# Fitting a nanobody to a PqqD family protein

Let's begin with a tyrosine. It sits on a strand of our target, a PqqD family protein from Sphingomonadaceae, and the starting nanobody gathers around both its ring and its backbone.

The target: MSELKLDSIVRRNPEMVSADMDGEMVMMSIEDSAYYGLNAVGSNLWEAMEEPVSVTALCDHVTRNFDIDLATCQSDVMELLTDLRERNLVQLAG

The starting nanobody: QVQLQESGGGLVQAGGSLRLSCAASGSLSSILLMGWYRQAPGKEREQVAGITRTGSPLYADSVKGRFTISRDNDTVYLQMNSLKPEDTAVYYCAALEADGDVFVLEPAYWGQGTQVTVSS

The predicted pose of the binder on its target:
Amino acid sequence: MSELKLDSIVRRNPEMVSADMDGEMVMMSIEDSAYYGLNAVGSNLWEAMEEPVSVTALCDHVTRNFDIDLATCQSDVMELLTDLRERNLVQLAG
Amino acid sequence: QVQLQESGGGLVQAGGSLRLSCAASGSLSSILLMGWYRQAPGKEREQVAGITRTGSPLYADSVKGRFTISRDNDTVYLQMNSLKPEDTAVYYCAALEADGDVFVLEPAYWGQGTQVTVSS
């Protein structure tokens, strides 16, 4: 529906059940009858989205916790958030 | 290849308990999660509980607080307490892998199922 922008505010869907697997998150979606897994960077984002947060703040958070340049971070974060929104794991908050 | 063998199903009165077991064998290195699903007559198969390879559990809301998933090496257990007639179903063990993308975990292997019947 609306496109994600750097100033968009996002949060994780609070109804998702999740568990940690050595720093990688696994989520159970009852609605989709599926399990989803996130790598270390995606898992860091998942934890950071417990409360509403801007995409800019998420990218800043990732660059502080991982050795990744800002341009790559912004591209990867936007791509991941788009996918998570399509799966109803992340929502615009706003 | 992975083989899954369930056991522990049976007939029990409402309020009772059962413990299901799922013994996994074969090449398990690609398995990220082991889970229990159930299917009641006329309904779709649904998630019950899962446990990651590191031992972290996940539960469907309908069983949270009543069921406990655990593992000991390659055997996964489902302790089912305070059983209700609504829990009547065939229970299936599944082993889940990433489907070439670590984003989605798919059941790659299934057991044959074990019947749980809860009478009132």

Every structure and outcome here comes from prediction, and nothing has been measured. Numbering is sequential along each chain, rather than by an antibody scheme. Our tyrosine is the target's Y35. Swaps are always in the binder, and each trial modifies the incumbent, the best design so far.

## Along the target's strands

Trial 1, T54S+L105W, scores below the starting design. In CDR3, W105 keeps the backbone hydrogen bond to target Y35 but shifts its packing from that residue toward M21 and G37. In CDR2, S54 only grazes the target, and G50 loses its own bond to Y35. The large indole may crowd the site.

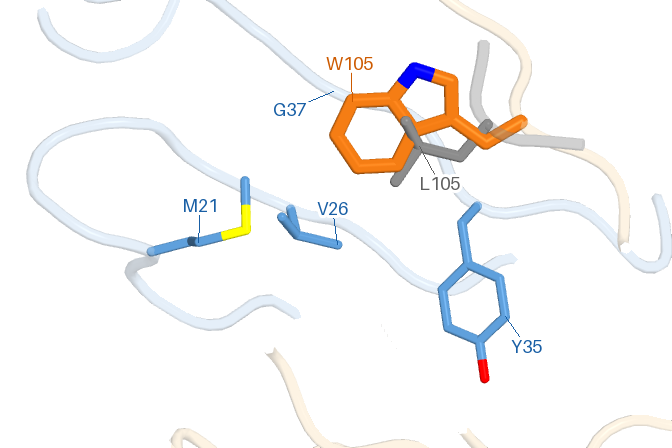
L105W beside target M21, V26, Y35 and G37, with the old side chain gray, the new one orange and the target blue. The close-ups each come from a single predicted structure, whose polar contacts are dashed; some don't hold up in repeat predictions, and the text doesn't count them.

Trial 2, T54S+S56W+L58E+F103L, is strongly disfavored by the calculation. No reliable pose emerges, so we have no new contacts to read. One suspect is the charge replacing L58, which lies against the target's largely nonpolar V17, A19, M28 and Y35.

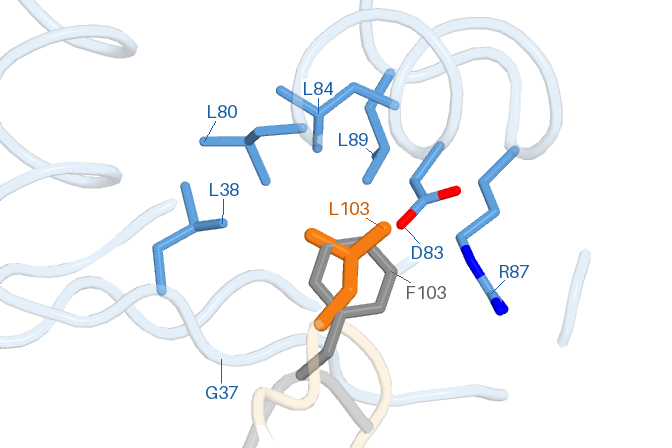
F103L near target G37, L38, L80, D83, L84 and R87.

With S56P alone, trial 3 falls far below the incumbent, and the pose is again uncertain. The serine hydrogen-bonds to the backbone of target D20. Proline cannot donate that bond, and its ring may also distort CDR2.

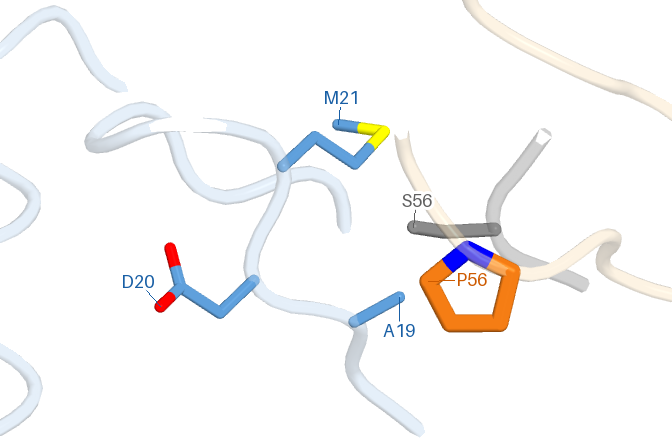
S56P near target A19, D20 and M21.

In trial 4, L32F+P57E, the modelled interaction gets weaker. F32 in CDR1 settles against target M21, while E57 in CDR2 remains as marginal at A19 as the proline was. Binder L105 loses its packing on target V26, which may offset the gain.

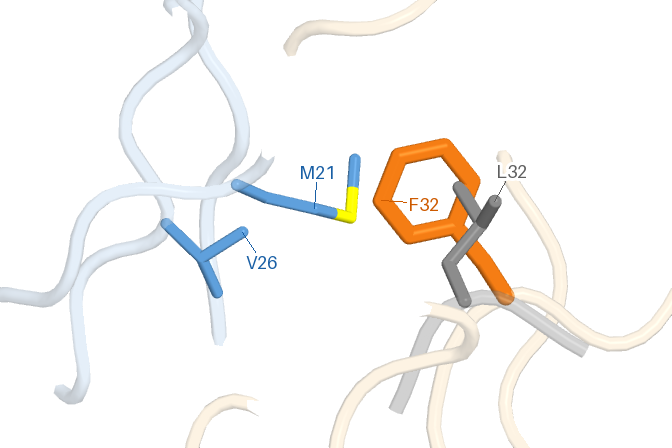
L32F beside target M21 and V26.

Trial 5, L105I, is favored by the calculation and becomes the incumbent. Isoleucine keeps leucine's contacts with target V26 and Y35, including the backbone bond, and adds Y36. Branching close to the backbone suits an extended strand, which probably helps it lie along the target's.

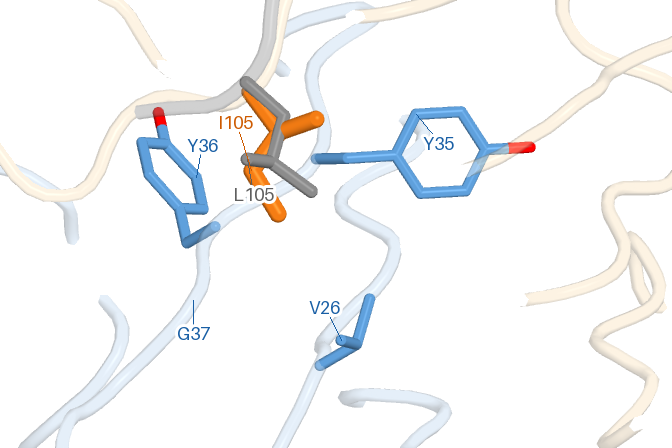
L105I among target V26, Y35, Y36 and G37.

## CDR3 and the neighboring loops

Trial 6, L32K+Y59E+A98W+F103I, is predicted to be helpful, and we carry all four swaps forward. Where alanine had no lasting contact, W98 spreads across target M21, E24, G37 and L38. K32 meets M21, and E59 stays peripheral. I103 gives up packing on D83 and L84 in the target's helix but keeps Y36, R87 and the backbone bond to G37. The tryptophan's new surface is a plausible explanation, though it isn't isolated.

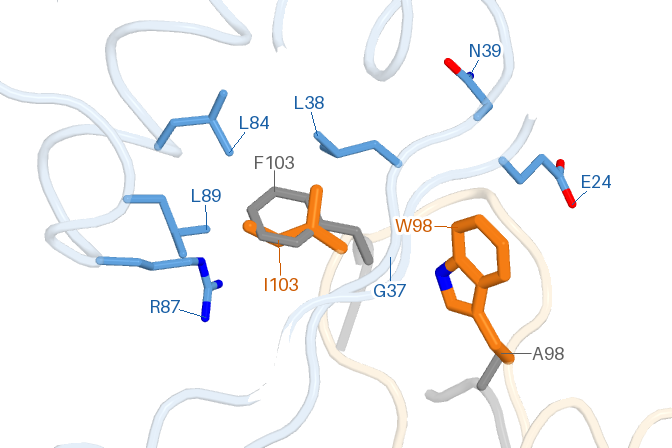
F103I and A98W with target E24, G37, L38, N39, L84 and R87.

For trial 7, L33F+T54I+W98Y+I103T, the modelled interaction gets much weaker. F33 keeps the leucine's partners, and I54 rests against target D22. Y98 trades packing on E24 and L38 for hydrogen bonds to the L38 and N39 backbone. T103 likewise trades Y36 and R87 for a bond to D83. Polar contacts here may be poor compensation for lost packing.

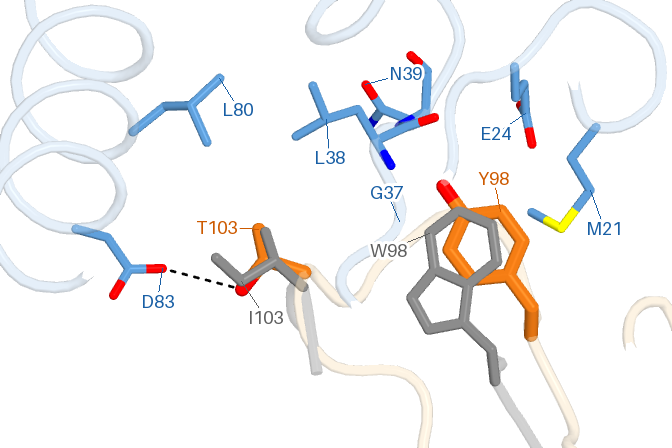
I103T and W98Y with target M21, G37, L38, N39 and D83.

Trial 8, T54S+P57T+E59Y+I105L, scores below the incumbent. The CDR2 positions only skim the target, before and after. Leucine at 105 lets go of target Y36 and G37, consistent with trial 5.

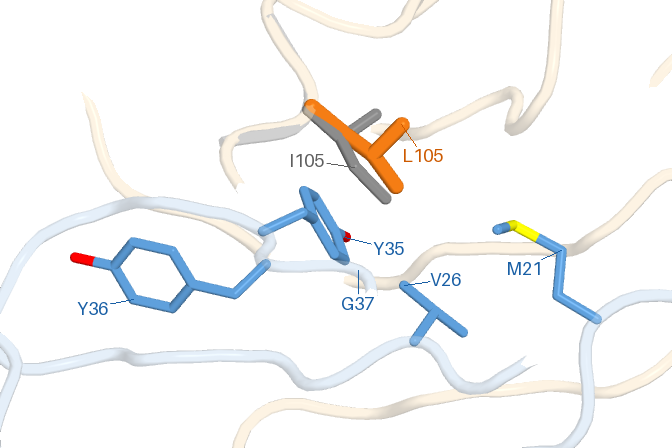
I105L among target V26, Y35, Y36 and G37.

Trial 9, R53S+T54S, is predicted to be harmless but no help, so the incumbent stays. Shortening binder residue 53 loosens its contact with target M21, and 54 remains at the fringe. This suggests that T54S is not the main trouble in the earlier combinations.

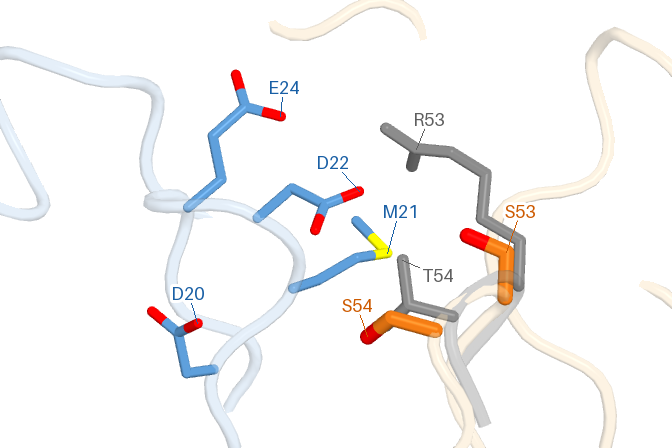
T54S and R53S near target D20, M21, D22 and E24.

With G100P+D101S, trial 10 scores above the incumbent and replaces it. The contacts don't explain why: binder 100 still just brushes target N39, 101 has no steady partner, and L58 actually loses Y35. Proline may stiffen CDR3, or removing a negative charge may suit this acidic target.

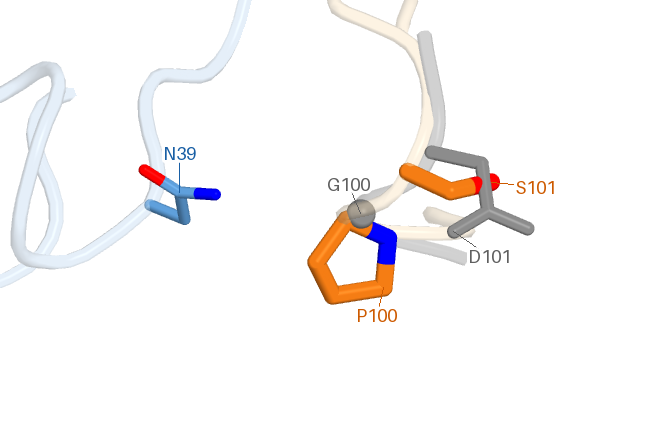
G100P and D101S near target N39.

## CDR2 and the surroundings of Y35

Trial 11, S56W+V104T, is disfavored by the calculation. W56 exchanges the bond to target D20 for packing on A19. In CDR3, threonine resembles valine in shape but is more polar, and it loosens the contact with target Y36. A new salt bridge from binder K32 to target E24 apparently cannot make up the difference.

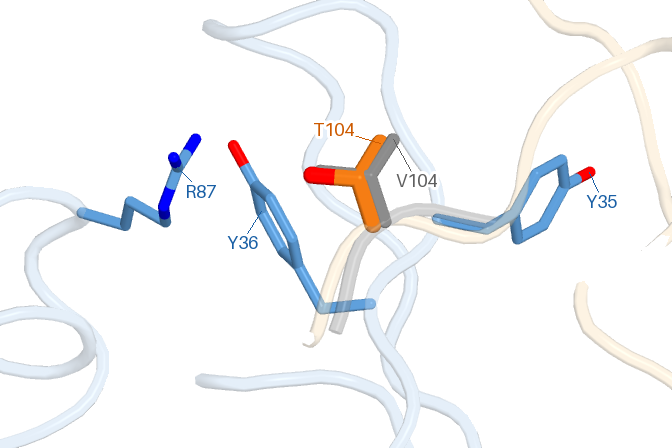
V104T beside target Y35, Y36 and R87.

Trial 12, T54P+L96P, is predicted to be very harmful. P96 in CDR3 still touches target Y35, and P54 stays marginal. Yet binder G50 and S56 lose their hydrogen bonds to target Y35 and D20. The prolines may be bending the backbone that positions those contacts.

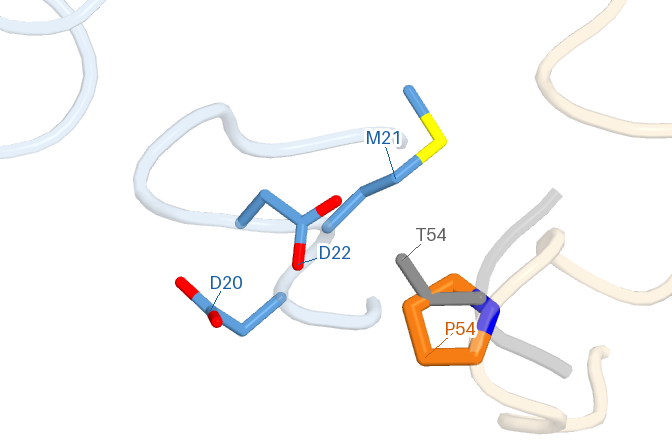
T54P near target D20, M21 and D22.

Trial 13, G50N, scores far below the incumbent. Glycine bonds to target Y35 through its backbone, whereas asparagine both bonds to it and presses against it. Meanwhile, framework Q47 loses its hold on target A34, and S56 loses D20. I infer that there is too little room for a side chain here.

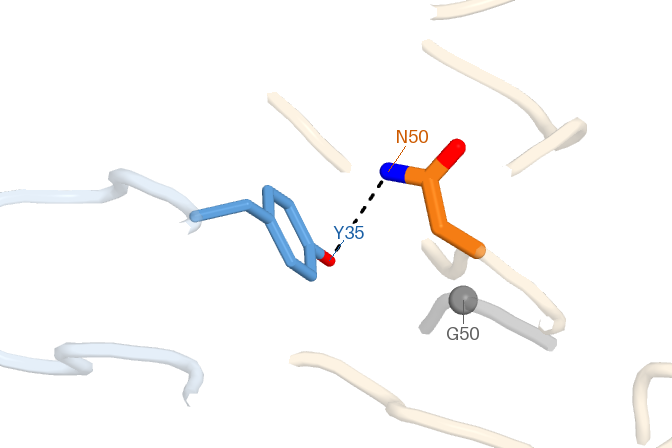
G50N beside target Y35.

In trial 14, T52S+L58I, the modelled interaction gets stronger, and we keep both CDR2 swaps. S52 retains target M21, while I58 trades V26 for M21 and holds the rest of its patch. Binder K32 forms a salt bridge with target E24, and framework Y37 and Q47 gain target Y35 and I30, respectively. The interface seems to resettle, with K32 and W98 leaving M21. S56 loses its bond to D20 too, so that bond appears dispensable.

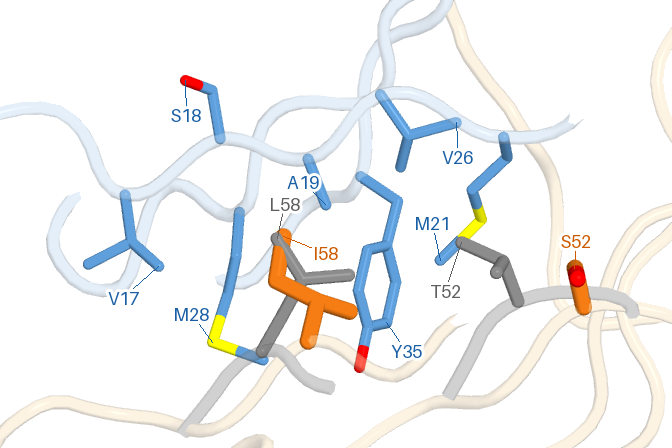
L58I and T52S with target V17, S18, A19, M21, V26 and M28.

## The flanks of CDR3

The calculation strongly disfavors trial 15, W98G+P100S. Glycine abandons the tryptophan's packing on target E24, G37 and L38, and S100 drifts from N39. The K32 salt bridge and the recent framework contacts also go, although new hydrogen bonds appear elsewhere. Lost surface and a floppier loop could both contribute.

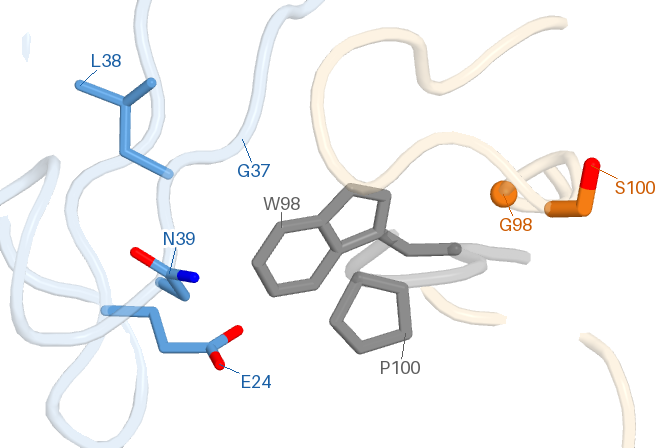
W98G and P100S near target E24, G37, L38 and N39.

Trial 16, G50S+I103Y, lands far below the incumbent. Y103 leaves target Y36, reaches L38 and L80, and hydrogen-bonds to D83. S50 contacts target Y35 much as asparagine did, and Q47 loses target I30. Given trial 13, I suspect crowding at 50, though the tyrosine may share the blame.

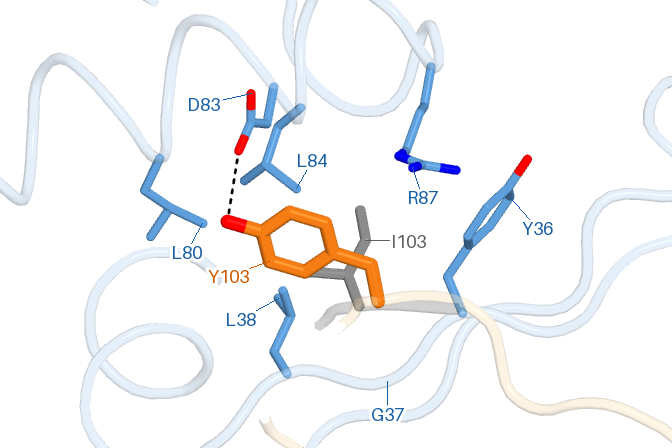
I103Y among target Y36, G37, L38, L80, D83 and R87.

## What this surface asks for

The best design comes from trial 14. It scores far above the start, and its interface is predicted with confidence.

Its sequence: QVQLQESGGGLVQAGGSLRLSCAASGSLSSIKLMGWYRQAPGKEREQVAGISRTGSPIEADSVKGRFTISRDNDTVYLQMNSLKPEDTAVYYCAALEWDPSVIVIEPAYWGQGTQVTVSS

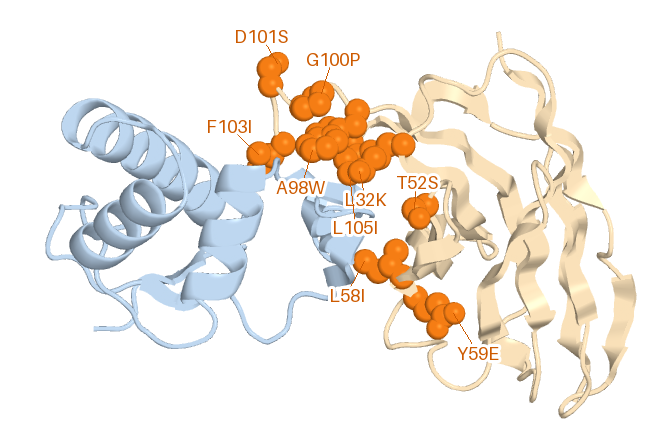
The final complex, with the target pale blue, the binder pale orange and side chains that differ from the start as orange spheres.

The predictions favor a binder that encloses target Y35, using L33, Y37, Q47, L96 and I105, with a bare glycine at 50. Binder 103 and 105 pair their backbones with target G37 and Y35. Branched, nonpolar side chains suit this stretch, with the clearest evidence for isoleucine at 105.

Evidence from combined swaps also favors tryptophan at 98 over target E24, G37 and L38, lysine at 32 near E24, and isoleucine at 58 on the nonpolar patch around V17 and M28. Serine at 52 and the P100 and S101 pair belong to favored designs as well.

The calculations argue against a side chain at 50, proline at 56, and probably proline at 96 or bulk at 105. Above all, avoid giving up nonpolar packing along the target's Y35 strand merely to gain a hydrogen bond.